# Antibody Fv designs against a Eubacteriales 2'-5' RNA ligase

Target, 2'-5' RNA ligase from Eubacteriales (residues unprefixed): MYLISLYFDEKIEKTIQQLIDKVAEKSGNKYMIEGRVPPHITISAFETEEESKVINVIDKVMREIKRGTLNWVSIGVFKKQVIFLMPVLNEYLNNLSFLINDSLLSVSDITFNKFYMPMQWVPHTTIGKKLSEEEMIIAFKTLQNNFKMFSGQVTKIGLAKTNPYEEIKVWIL

Starting Fv (heavy chain H: and light chain L:, each numbered sequentially): VH: EVKLVESGEGLVKPGGSLKLSCAASGFTFSSAIFSWVRQTPEKRLDWVAYIWPFVNFKYYADTVKGRFTISRDNARNTLYLQMSSLKSEDTAMYYCTRLERTEFSKWLSVWGTGTTVTVSS VL: DIVMTQSQKFMSTSVGDRVSVTCKASQNVRNYLAWYQQKSGQSPKVVIYSASTRYSGVPDRFTGSGSGTDFTLTISNVQSEDLAEYFCHQGITFDQTFGGGTKLEIK

Folding the sequences together gives this model.
Amino acid sequence: MYLISLYFDEKIEKTIQQLIDKVAEKSGNKYMIEGRVPPHITISAFETEEESKVINVIDKVMREIKRGTLNWVSIGVFKKQVIFLMPVLNEYLNNLSFLINDSLLSVSDITFNKFYMPMQWVPHTTIGKKLSEEEMIIAFKTLQNNFKMFSGQVTKIGLAKTNPYEEIKVWIL
Amino acid sequence: EVKLVESGEGLVKPGGSLKLSCAASGFTFSSAIFSWVRQTPEKRLDWVAYIWPFVNFKYYADTVKGRFTISRDNARNTLYLQMSSLKSEDTAMYYCTRLERTEFSKWLSVWGTGTTVTVSS
Amino acid sequence: DIVMTQSQKFMSTSVGDRVSVTCKASQNVRNYLAWYQQKSGQSPKVVIYSASTRYSGVPDRFTGSGSGTDFTLTISNVQSEDLAEYFCHQGITFDQTFGGGTKLEIK
Repeated sequence: MYLISLYFDEKIEKTIQQLIDKVAEKSGNKYMIEGRVPPHITISAFETEEESKVINVIDKVMREIKRGTLNWVSIGVFKKQVIFLMPVLNEYLNNLSFLINDSLLSVSDITFNKFYMPMQWVPHTTIGKKLSEEEMIIAFKTLQNNFKMFSGQVTKIGLAKTNPYEEIKVWIL
Repeated sequence: EVKLVESGEGLVKPGGSLKLSCAASGFTFSSAIFSWVRQTPEKRLDWVAYIWPFVNFKYYADTVKGRFTISRDNARNTLYLQMSSLKSEDTAMYYCTRLERTEFSKWLSVWGTGTTVTVSS
Repeated sequence: DIVMTQSQKFMSTSVGDRVSVTCKASQNVRNYLAWYQQKSGQSPKVVIYSASTRYSGVPDRFTGSGSGTDFTLTISNVQSEDLAEYFCHQGITFDQTFGGGTKLEIK
């Protein structure tokens, strides 16, 4: 599976990483820190055999894209296993989601993961993953005690492949 | 009332320059995707350029890339097309349009009244 | 670039008839196809988007059909005000393209 993800300025990257590290310390679940994946928001997920066409399409989009500001305002969960910080779906983030997913429509064999498509998507920055029920309670309490709303800039966009994780290309904004 | 009105018509010689304007009213300008479409004397419709809001994405038809610049002024609710190095092939009626999109479609929902550009010796 | 072909440049019909305007794409455009009506001396106006969805205010005698590469605009019970030129348009690529147009005449 391919992912397109947003990455942030160094200050916010460190802020989020500190929350990830604290949840891992308090819960004992080290899944997030063992992966060593930087804090991010995934805006598209898809399958294709035409990786080079994806790169070419996204290159065209990235030539004119500028940095934008995001605001992380809430704590959320998916099922029993994932806890995350939720940014406001502001106009920058919404337009970026539409533009990226729209540009990929010309890749003829592309199959999108519906949970990352515009209007179906819940933007999120994962703090804890593969948590047990007990670990989730600890993780939520840890974030409740340590999370304050913050703002940061999107500074990079990256294309990666999963299983195994491989960074394909990064665009600096 | 949703409205787009172009201005800046002109007769220019090859190699000349011209700037078109498009005044918008009746909707939130700052959140809209805009494009320029031209209609040749033979009635062919050619897409020229578009500009996305907030992410500042701009894209141009190959025939005008490097010669034309699309821009927007959100404070004045005005879209622009700066044209330079004009050629006779650029002779057309120029429309500004509002591009609509959903997760499943794209179309040009609003068209201006058009403004004429003539490039002739 | 995706070439949009409208093979008939002119069509003649009578009030009350049924006509079909065809459009063929050189590549799969899924349902990213729109139809525009342009009356003499006027700007184009969208009639159909998403291949088959009527734009607000368009009479239900206008029907869009097709997907992929072959598309049809059908006008049933043609009225005199339907005298216009009709263009198809693909929006799937950044390089958006239009068909050459089909002029409908009422006789």

All complexes were modeled, and the binding outcomes drawn from them are predictions rather than measurements.

## Step 1: H:Y59F + L:T93W

H:Tyr59 in CDR-H2 rested against target Lys60, and L:Thr93 in CDR-L3 grazed Ser106. Our calculations indicated that the two swaps strongly disfavored complex formation, so the starting design was kept. H:Phe59 only brushed Lys60, while L:Trp93 lay against Ser106 and hydrogen-bonded to the Leu105 backbone. These contacts did not explain so large a loss, and neither swap was tested alone.

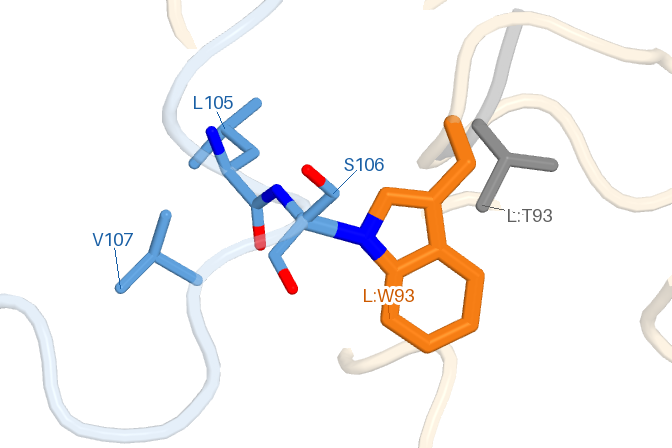
L:T93W with target Leu105, Ser106 and Val107, showing the old side chain in gray, the new one in orange and target residues in blue. These views use one predicted model apiece and draw its polar contacts as dashes; the discussion ignores those that don't recur across predictions.

## Step 2: H:W52F

H:Trp52 in CDR-H2 covered Phe98 and Leu99 on a target helix. After the swap, the binder was predicted to lose affinity, and the change was dropped. H:Phe52 reached Leu99 but not Phe98. The smaller ring probably buried less of this hydrophobic patch, and a new contact between H:Phe57 and Glu64 apparently did not compensate.

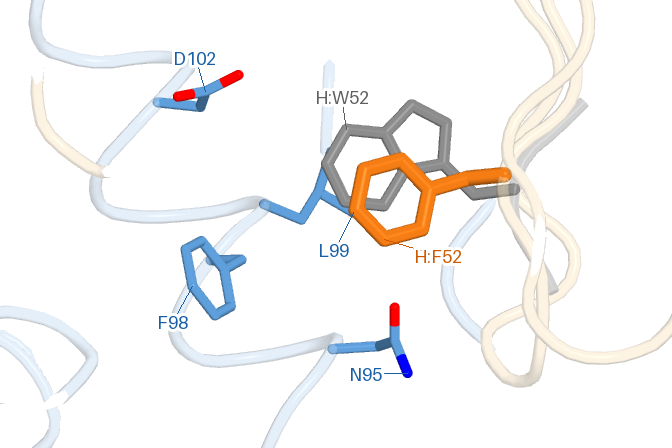
H:W52F with target Asn95, Phe98, Leu99 and Asp102.

## Step 3: H:F54G + H:L99T

H:Phe54 in CDR-H2 leaned on Glu91, while H:Leu99 in CDR-H3 had no lasting target contact. In the models, the pair hurt binding badly and was discarded. H:Gly54 only skimmed Glu91, Tyr92 and Asn95, and H:Thr99 stayed off the target. CDR-H2 gained contacts with Asn95 and Glu64, but H:Lys106 stopped packing against Asp102. Either the missing ring or altered support for CDR-H3 could have contributed.

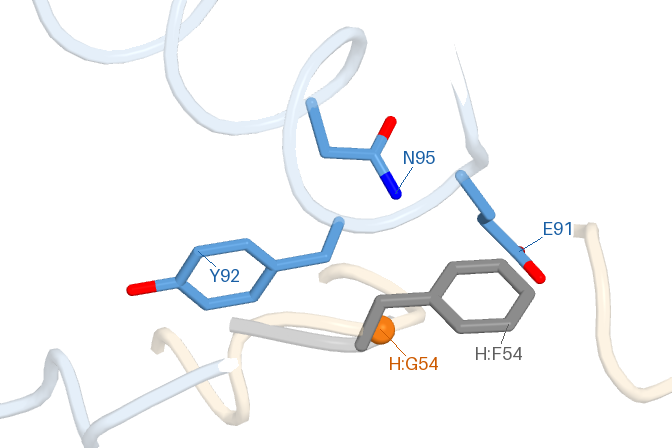
H:F54G with target Glu91, Tyr92 and Asn95.

## Step 4: H:R101F

H:Arg101 in CDR-H3 touched Phe98 and Asp102, forming a salt bridge with the latter. Following the swap, the binder was expected to bind about as tightly as before, and arginine was retained. H:Phe101 kept only the Phe98 contact. The salt bridge may have been worth little, or aromatic packing may have offset its loss.

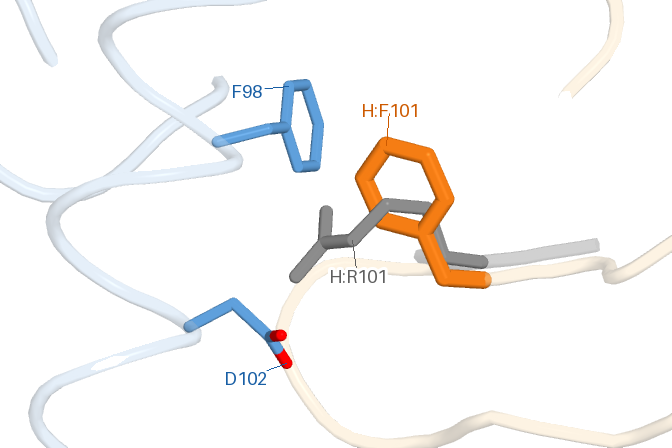
H:R101F with target Phe98 and Asp102.

## Step 5: L:G91L

L:Gly91 in CDR-L3 made no steady contact with the target. The models suggested that leucine here would improve binding, and this became the best design so far. L:Leu91 also stayed off the target, but H:Glu103 now met Pro118. The benefit was presumably indirect, perhaps because leucine filled space within the Fv and steadied the neighboring loops.

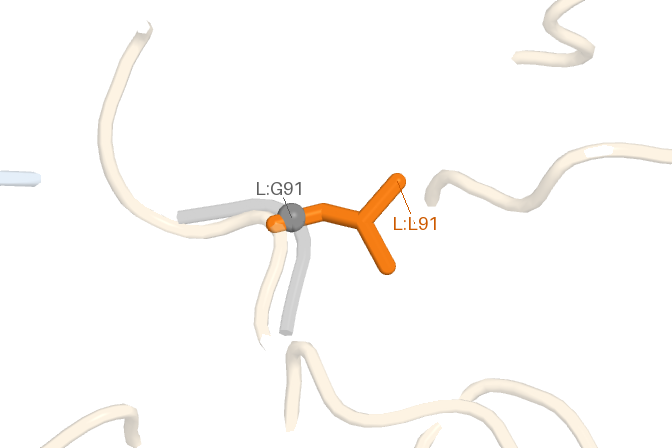
L:G91L, with no target residue close enough to be drawn.

## Step 6: H:F54V + H:T102R + L:R30Q

H:Phe54 sat against Glu91, H:Thr102 in CDR-H3 grazed Phe98, and L:Arg30 in CDR-L1 brushed Leu105, Val107, Ser108 and Ile110. Our calculations indicated that the trio was roughly neutral toward complex formation, and it was not adopted.

H:Val54 packed against Glu91 and Tyr92, while H:Arg102 and L:Gln30 remained peripheral. H:Ser31 gained a hydrogen bond to Glu91, but H:Val55 lost Asn95 and H:Glu103 lost Pro118. A smaller hydrophobic side chain seemed tolerable at H:54, at least in this combination.

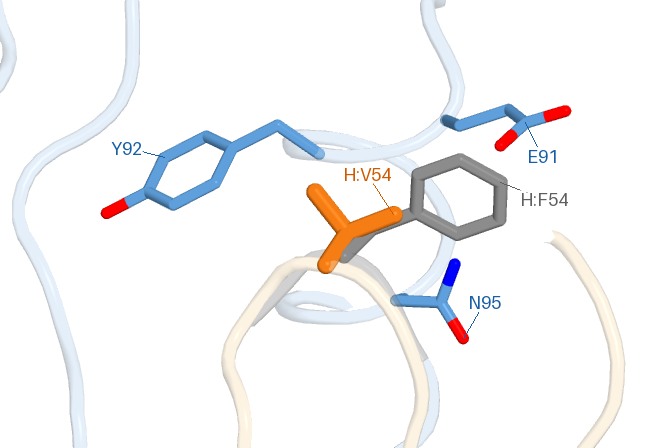
H:F54V with target Glu91, Tyr92 and Asn95.

## Step 7: H:Y59D

In the best design so far, H:Tyr59 only just reached Lys60. After the swap, predicted affinity was about level, so tyrosine stayed. H:Asp59 formed a salt bridge with Lys60, and L:Arg30 hydrogen-bonded to the Val107 backbone. Charge pairs at an interface's edge often gain little over contact with water, which may have applied here.

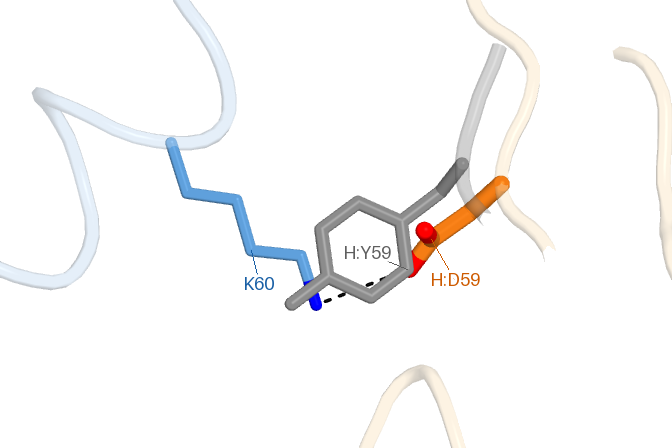
H:Y59D with target Lys60.

## Step 8: L:Y32A

L:Tyr32 in CDR-L1 lay against Leu105. In the models, alanine neither helped nor hurt binding appreciably, and it was not kept. L:Ala32 lost the contact, but L:Arg30 bonded to the Val107 backbone, L:Ile92 reached Ser106, and L:Phe94 traded Leu99 for Val57. These adjustments may have made up for the ring.

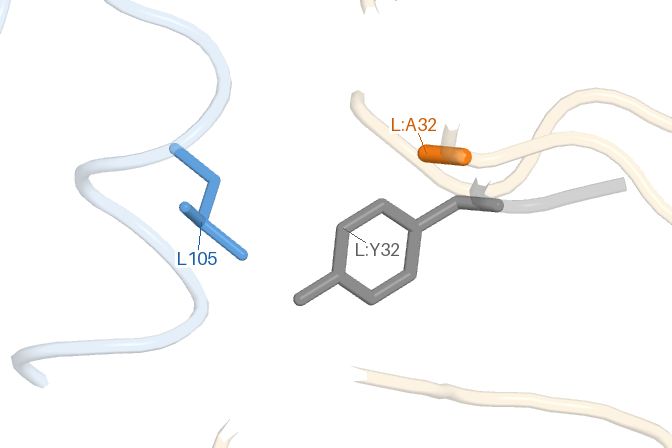
L:Y32A with target Leu105.

## Step 9: H:Y59H

This swap returned to H:Tyr59 and its faint contact with Lys60. With histidine, the binder was expected to hold the target about as tightly as the best design so far, which remained in place. H:His59 made no steady contact. Together with step 7, this suggested that the position mattered little, casting suspicion on L:T93W in step 1 without proving it responsible.

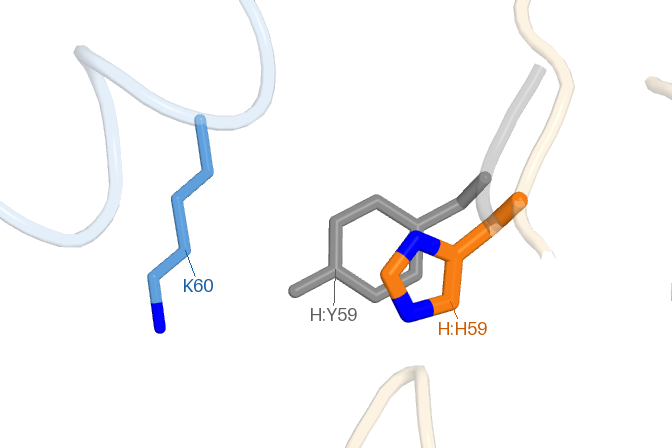
H:Y59H with target Lys60.

## Step 10: H:F54G

H:Phe54, which packed against Glu91, was now replaced on its own. The models suggested that binding would be compromised, and phenylalanine was kept. H:Gly54 merely grazed Tyr92, although H:Glu103 reached Gln120 and L:Arg30 bonded to the Val107 backbone. Since valine had been tolerated in step 6, the likely need was a side chain to cover this end of the helix, not necessarily an aromatic one.

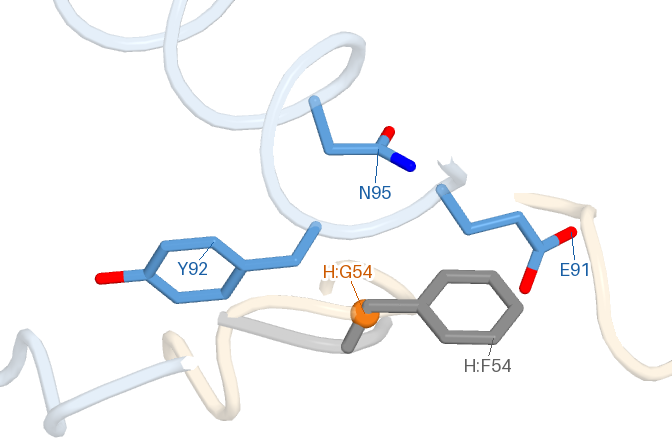
H:F54G with target Glu91, Tyr92 and Asn95.

## Step 11: H:P53Y

H:Pro53 in CDR-H2 lightly touched Asn95. Our calculations indicated that tyrosine strongly disfavored complex formation, and it was rejected. H:Tyr53 only brushed Asn94, Asn95 and Phe98. H:Trp52 and H:Phe54 gained Asn95 and L:Phe94 gained Asp102, but H:Val55 lost Ile65, Tyr92 and Leu96. Proline restricts the backbone and probably held H:Val55 against that hydrophobic cluster.

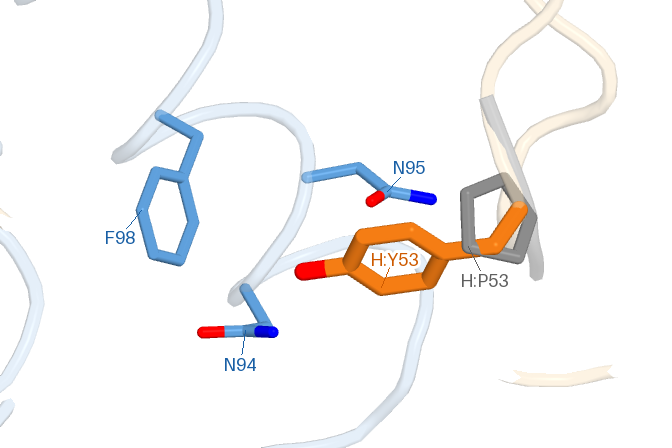
H:P53Y with target Asn94, Asn95 and Phe98, the old binder laid onto the new pose.

## Step 12: H:Y50I + H:N56D

In CDR-H2, H:Tyr50 had no steady target contact and H:Asn56 lay against Lys66. After these swaps, the binder showed a predicted gain in affinity and became the best design so far. H:Ile50 remained off the target, and H:Asp56 still packed against Lys66. A negative charge beside lysine could have helped, though no salt bridge appeared, and so could changed packing within the Fv. The two effects were not separated.

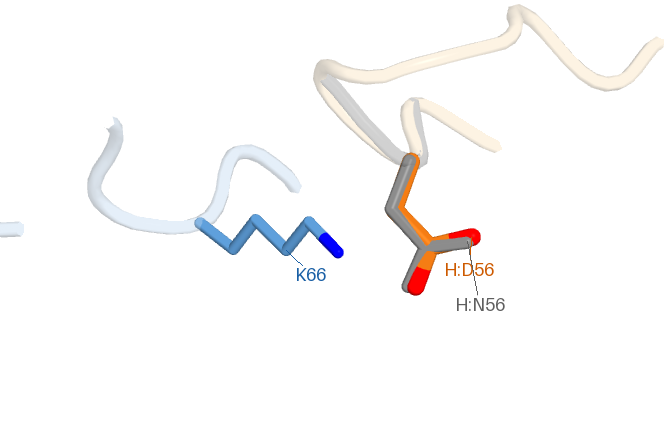
H:N56D with target Lys66.

## Step 13: H:W52V + H:E103G + H:F104M

H:Trp52 covered Phe98 and Leu99. In CDR-H3, H:Glu103 touched Pro118 and Met119, while H:Phe104 had no lasting contact. In the models, the three swaps together helped binding, and all were carried forward.

H:Met104 packed against Asn101, Asp102, Leu105, Met117 and Pro118, while H:Gly103 only skimmed the surface. H:Val52 lay against Asn95, the H:Pro53 backbone hydrogen-bonded to that residue, H:Ser31 bonded to Glu91, and H:Phe54 reached Tyr92. Glycine may have let CDR-H3 bend so that the flexible methionine could settle in. Such gains could explain why losing tryptophan was affordable here, unlike in step 2, but no single swap could be credited.

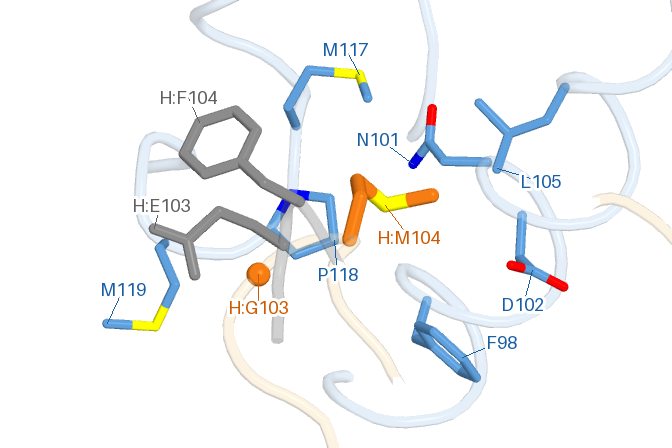
H:F104M and H:E103G with target Phe98, Asn101, Asp102, Leu105, Met117, Pro118 and Met119.

## Step 14: H:D56G + H:K106R

H:Asp56 rested against Lys66, and H:Lys106 in CDR-H3 formed a salt bridge with Asp102. Following these swaps, the binder was expected to bind much less tightly, so both were dropped. H:Arg106 preserved the bridge, but H:Gly56 only grazed Glu64 and Lys66. H:Phe57 lost Glu64, while H:Ile33 gained Phe98. A loosened CDR-H2 was a plausible cause, although the bulkier arginine could not be ruled out.

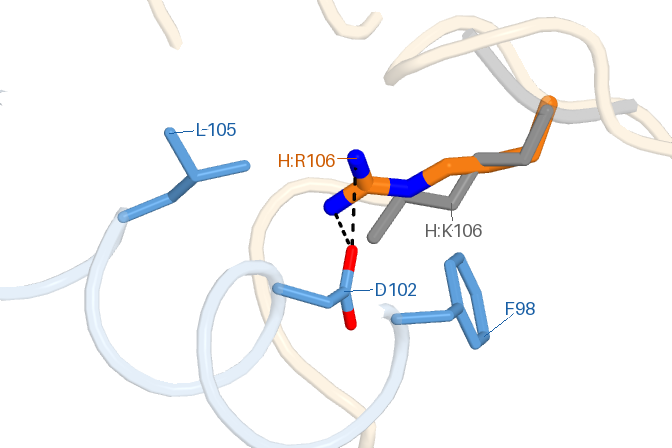
H:K106R with target Phe98, Asp102 and Leu105.

## Step 15: H:S31T

H:Ser31 in CDR-H1 hydrogen-bonded to Glu91. The models suggested that threonine would leave binding essentially untouched, and serine stayed. H:Thr31 packed against Glu91 instead, H:Ile33 reached Phe98, and the H:Arg101 hydrogen bond moved from Asn95 to Asn94. These exchanges seemed to balance out.

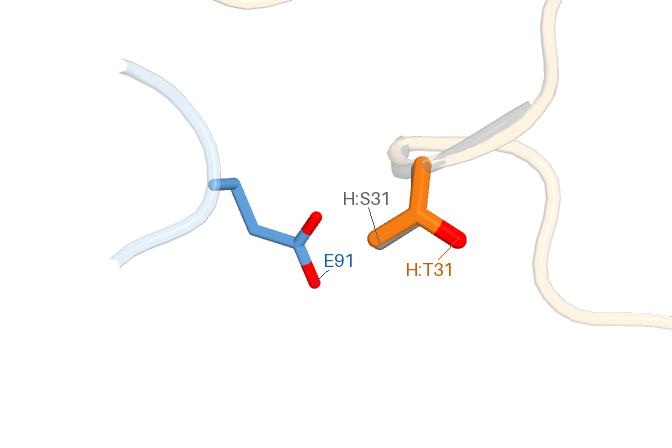
H:S31T with target Glu91.

## Step 16: H:R101P + L:T93N

H:Arg101 now hydrogen-bonded to Asn95 and lay against Phe98, while L:Thr93 grazed Ser106. Our calculations indicated that the pair disfavored complex formation, and it was not kept. H:Pro101 retained Phe98, which H:Ile33 also reached, but lost the hydrogen bond. L:Asn93 remained marginal. Because phenylalanine had been tolerated at H:101 earlier, proline's backbone constraint was a possible cause, though the light-chain swap may have contributed.

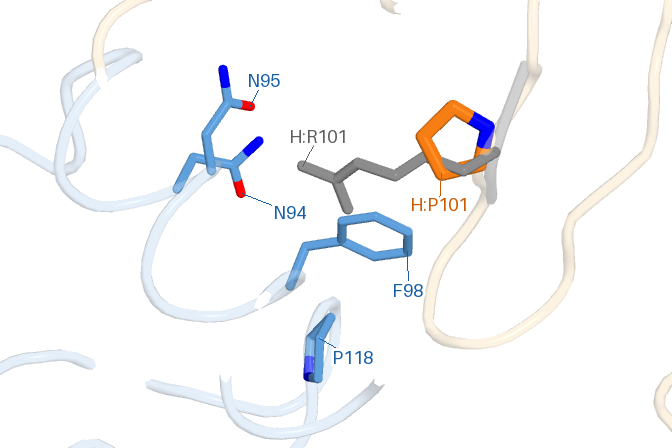
H:R101P with target Asn94, Asn95, Phe98 and Pro118.

## The final design

The best design overall came from step 13 and carried L:G91L + H:Y50I + H:N56D + H:W52V + H:E103G + H:F104M. It was predicted to bind far better than the start, with a confidently modeled interface.

Final sequence: VH: EVKLVESGEGLVKPGGSLKLSCAASGFTFSSAIFSWVRQTPEKRLDWVAIIVPFVDFKYYADTVKGRFTISRDNARNTLYLQMSSLKSEDTAMYYCTRLERTGMSKWLSVWGTGTTVTVSS VL: DIVMTQSQKFMSTSVGDRVSVTCKASQNVRNYLAWYQQKSGQSPKVVIYSASTRYSGVPDRFTGSGSGTDFTLTISNVQSEDLAEYFCHQLITFDQTFGGGTKLEIK

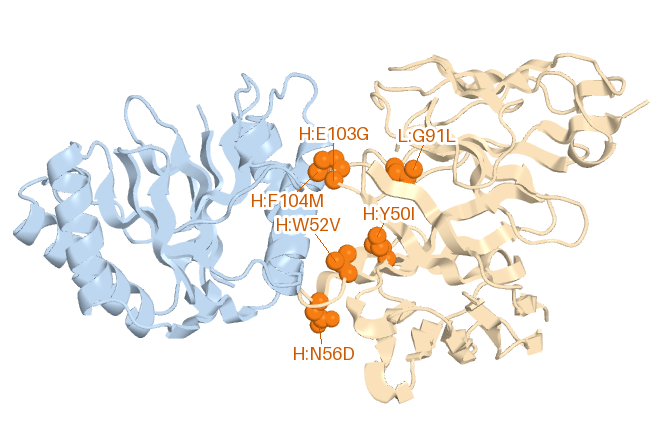
The whole final complex, with the target in pale blue, the binder in pale orange and side chains that differ from the start as orange spheres.

## What the target wants from a binder

The predictions favored a well-shaped, largely hydrophobic CDR-H2. H:Val55 and H:Phe57 covered the patch formed by target Val61, Ile65, Tyr92, Leu96 and Leu99, apparently supported by H:Pro53. H:54 needed a side chain against Glu91 and Tyr92, with phenylalanine or possibly valine serving, and aspartate at H:56 suited the neighboring Lys66.

In CDR-H3, the favored combination placed methionine at H:104 against Leu105, Met117 and Pro118, with glycine before it and valine at H:52 in the adjacent loop. Lysine at H:106 paired with Asp102, and arginine or, in the starting design, phenylalanine at H:101 covered Phe98. Hydrophobic L:Ile92 and L:Phe94 completed the interface at Leu105 and Leu99, and leucine was preferred to glycine at L:91 despite making no steady contact.

The predictions argued against tyrosine at H:53, glycine at H:54 and shrinking H:Trp52 to phenylalanine on its own. H:D56G, H:K106R, H:R101P, H:L99T, H:Y59F, L:T93W and L:T93N appeared only in unfavorable pairs and remain individually uncertain. Adding a salt bridge to Lys60 brought no clear predicted gain.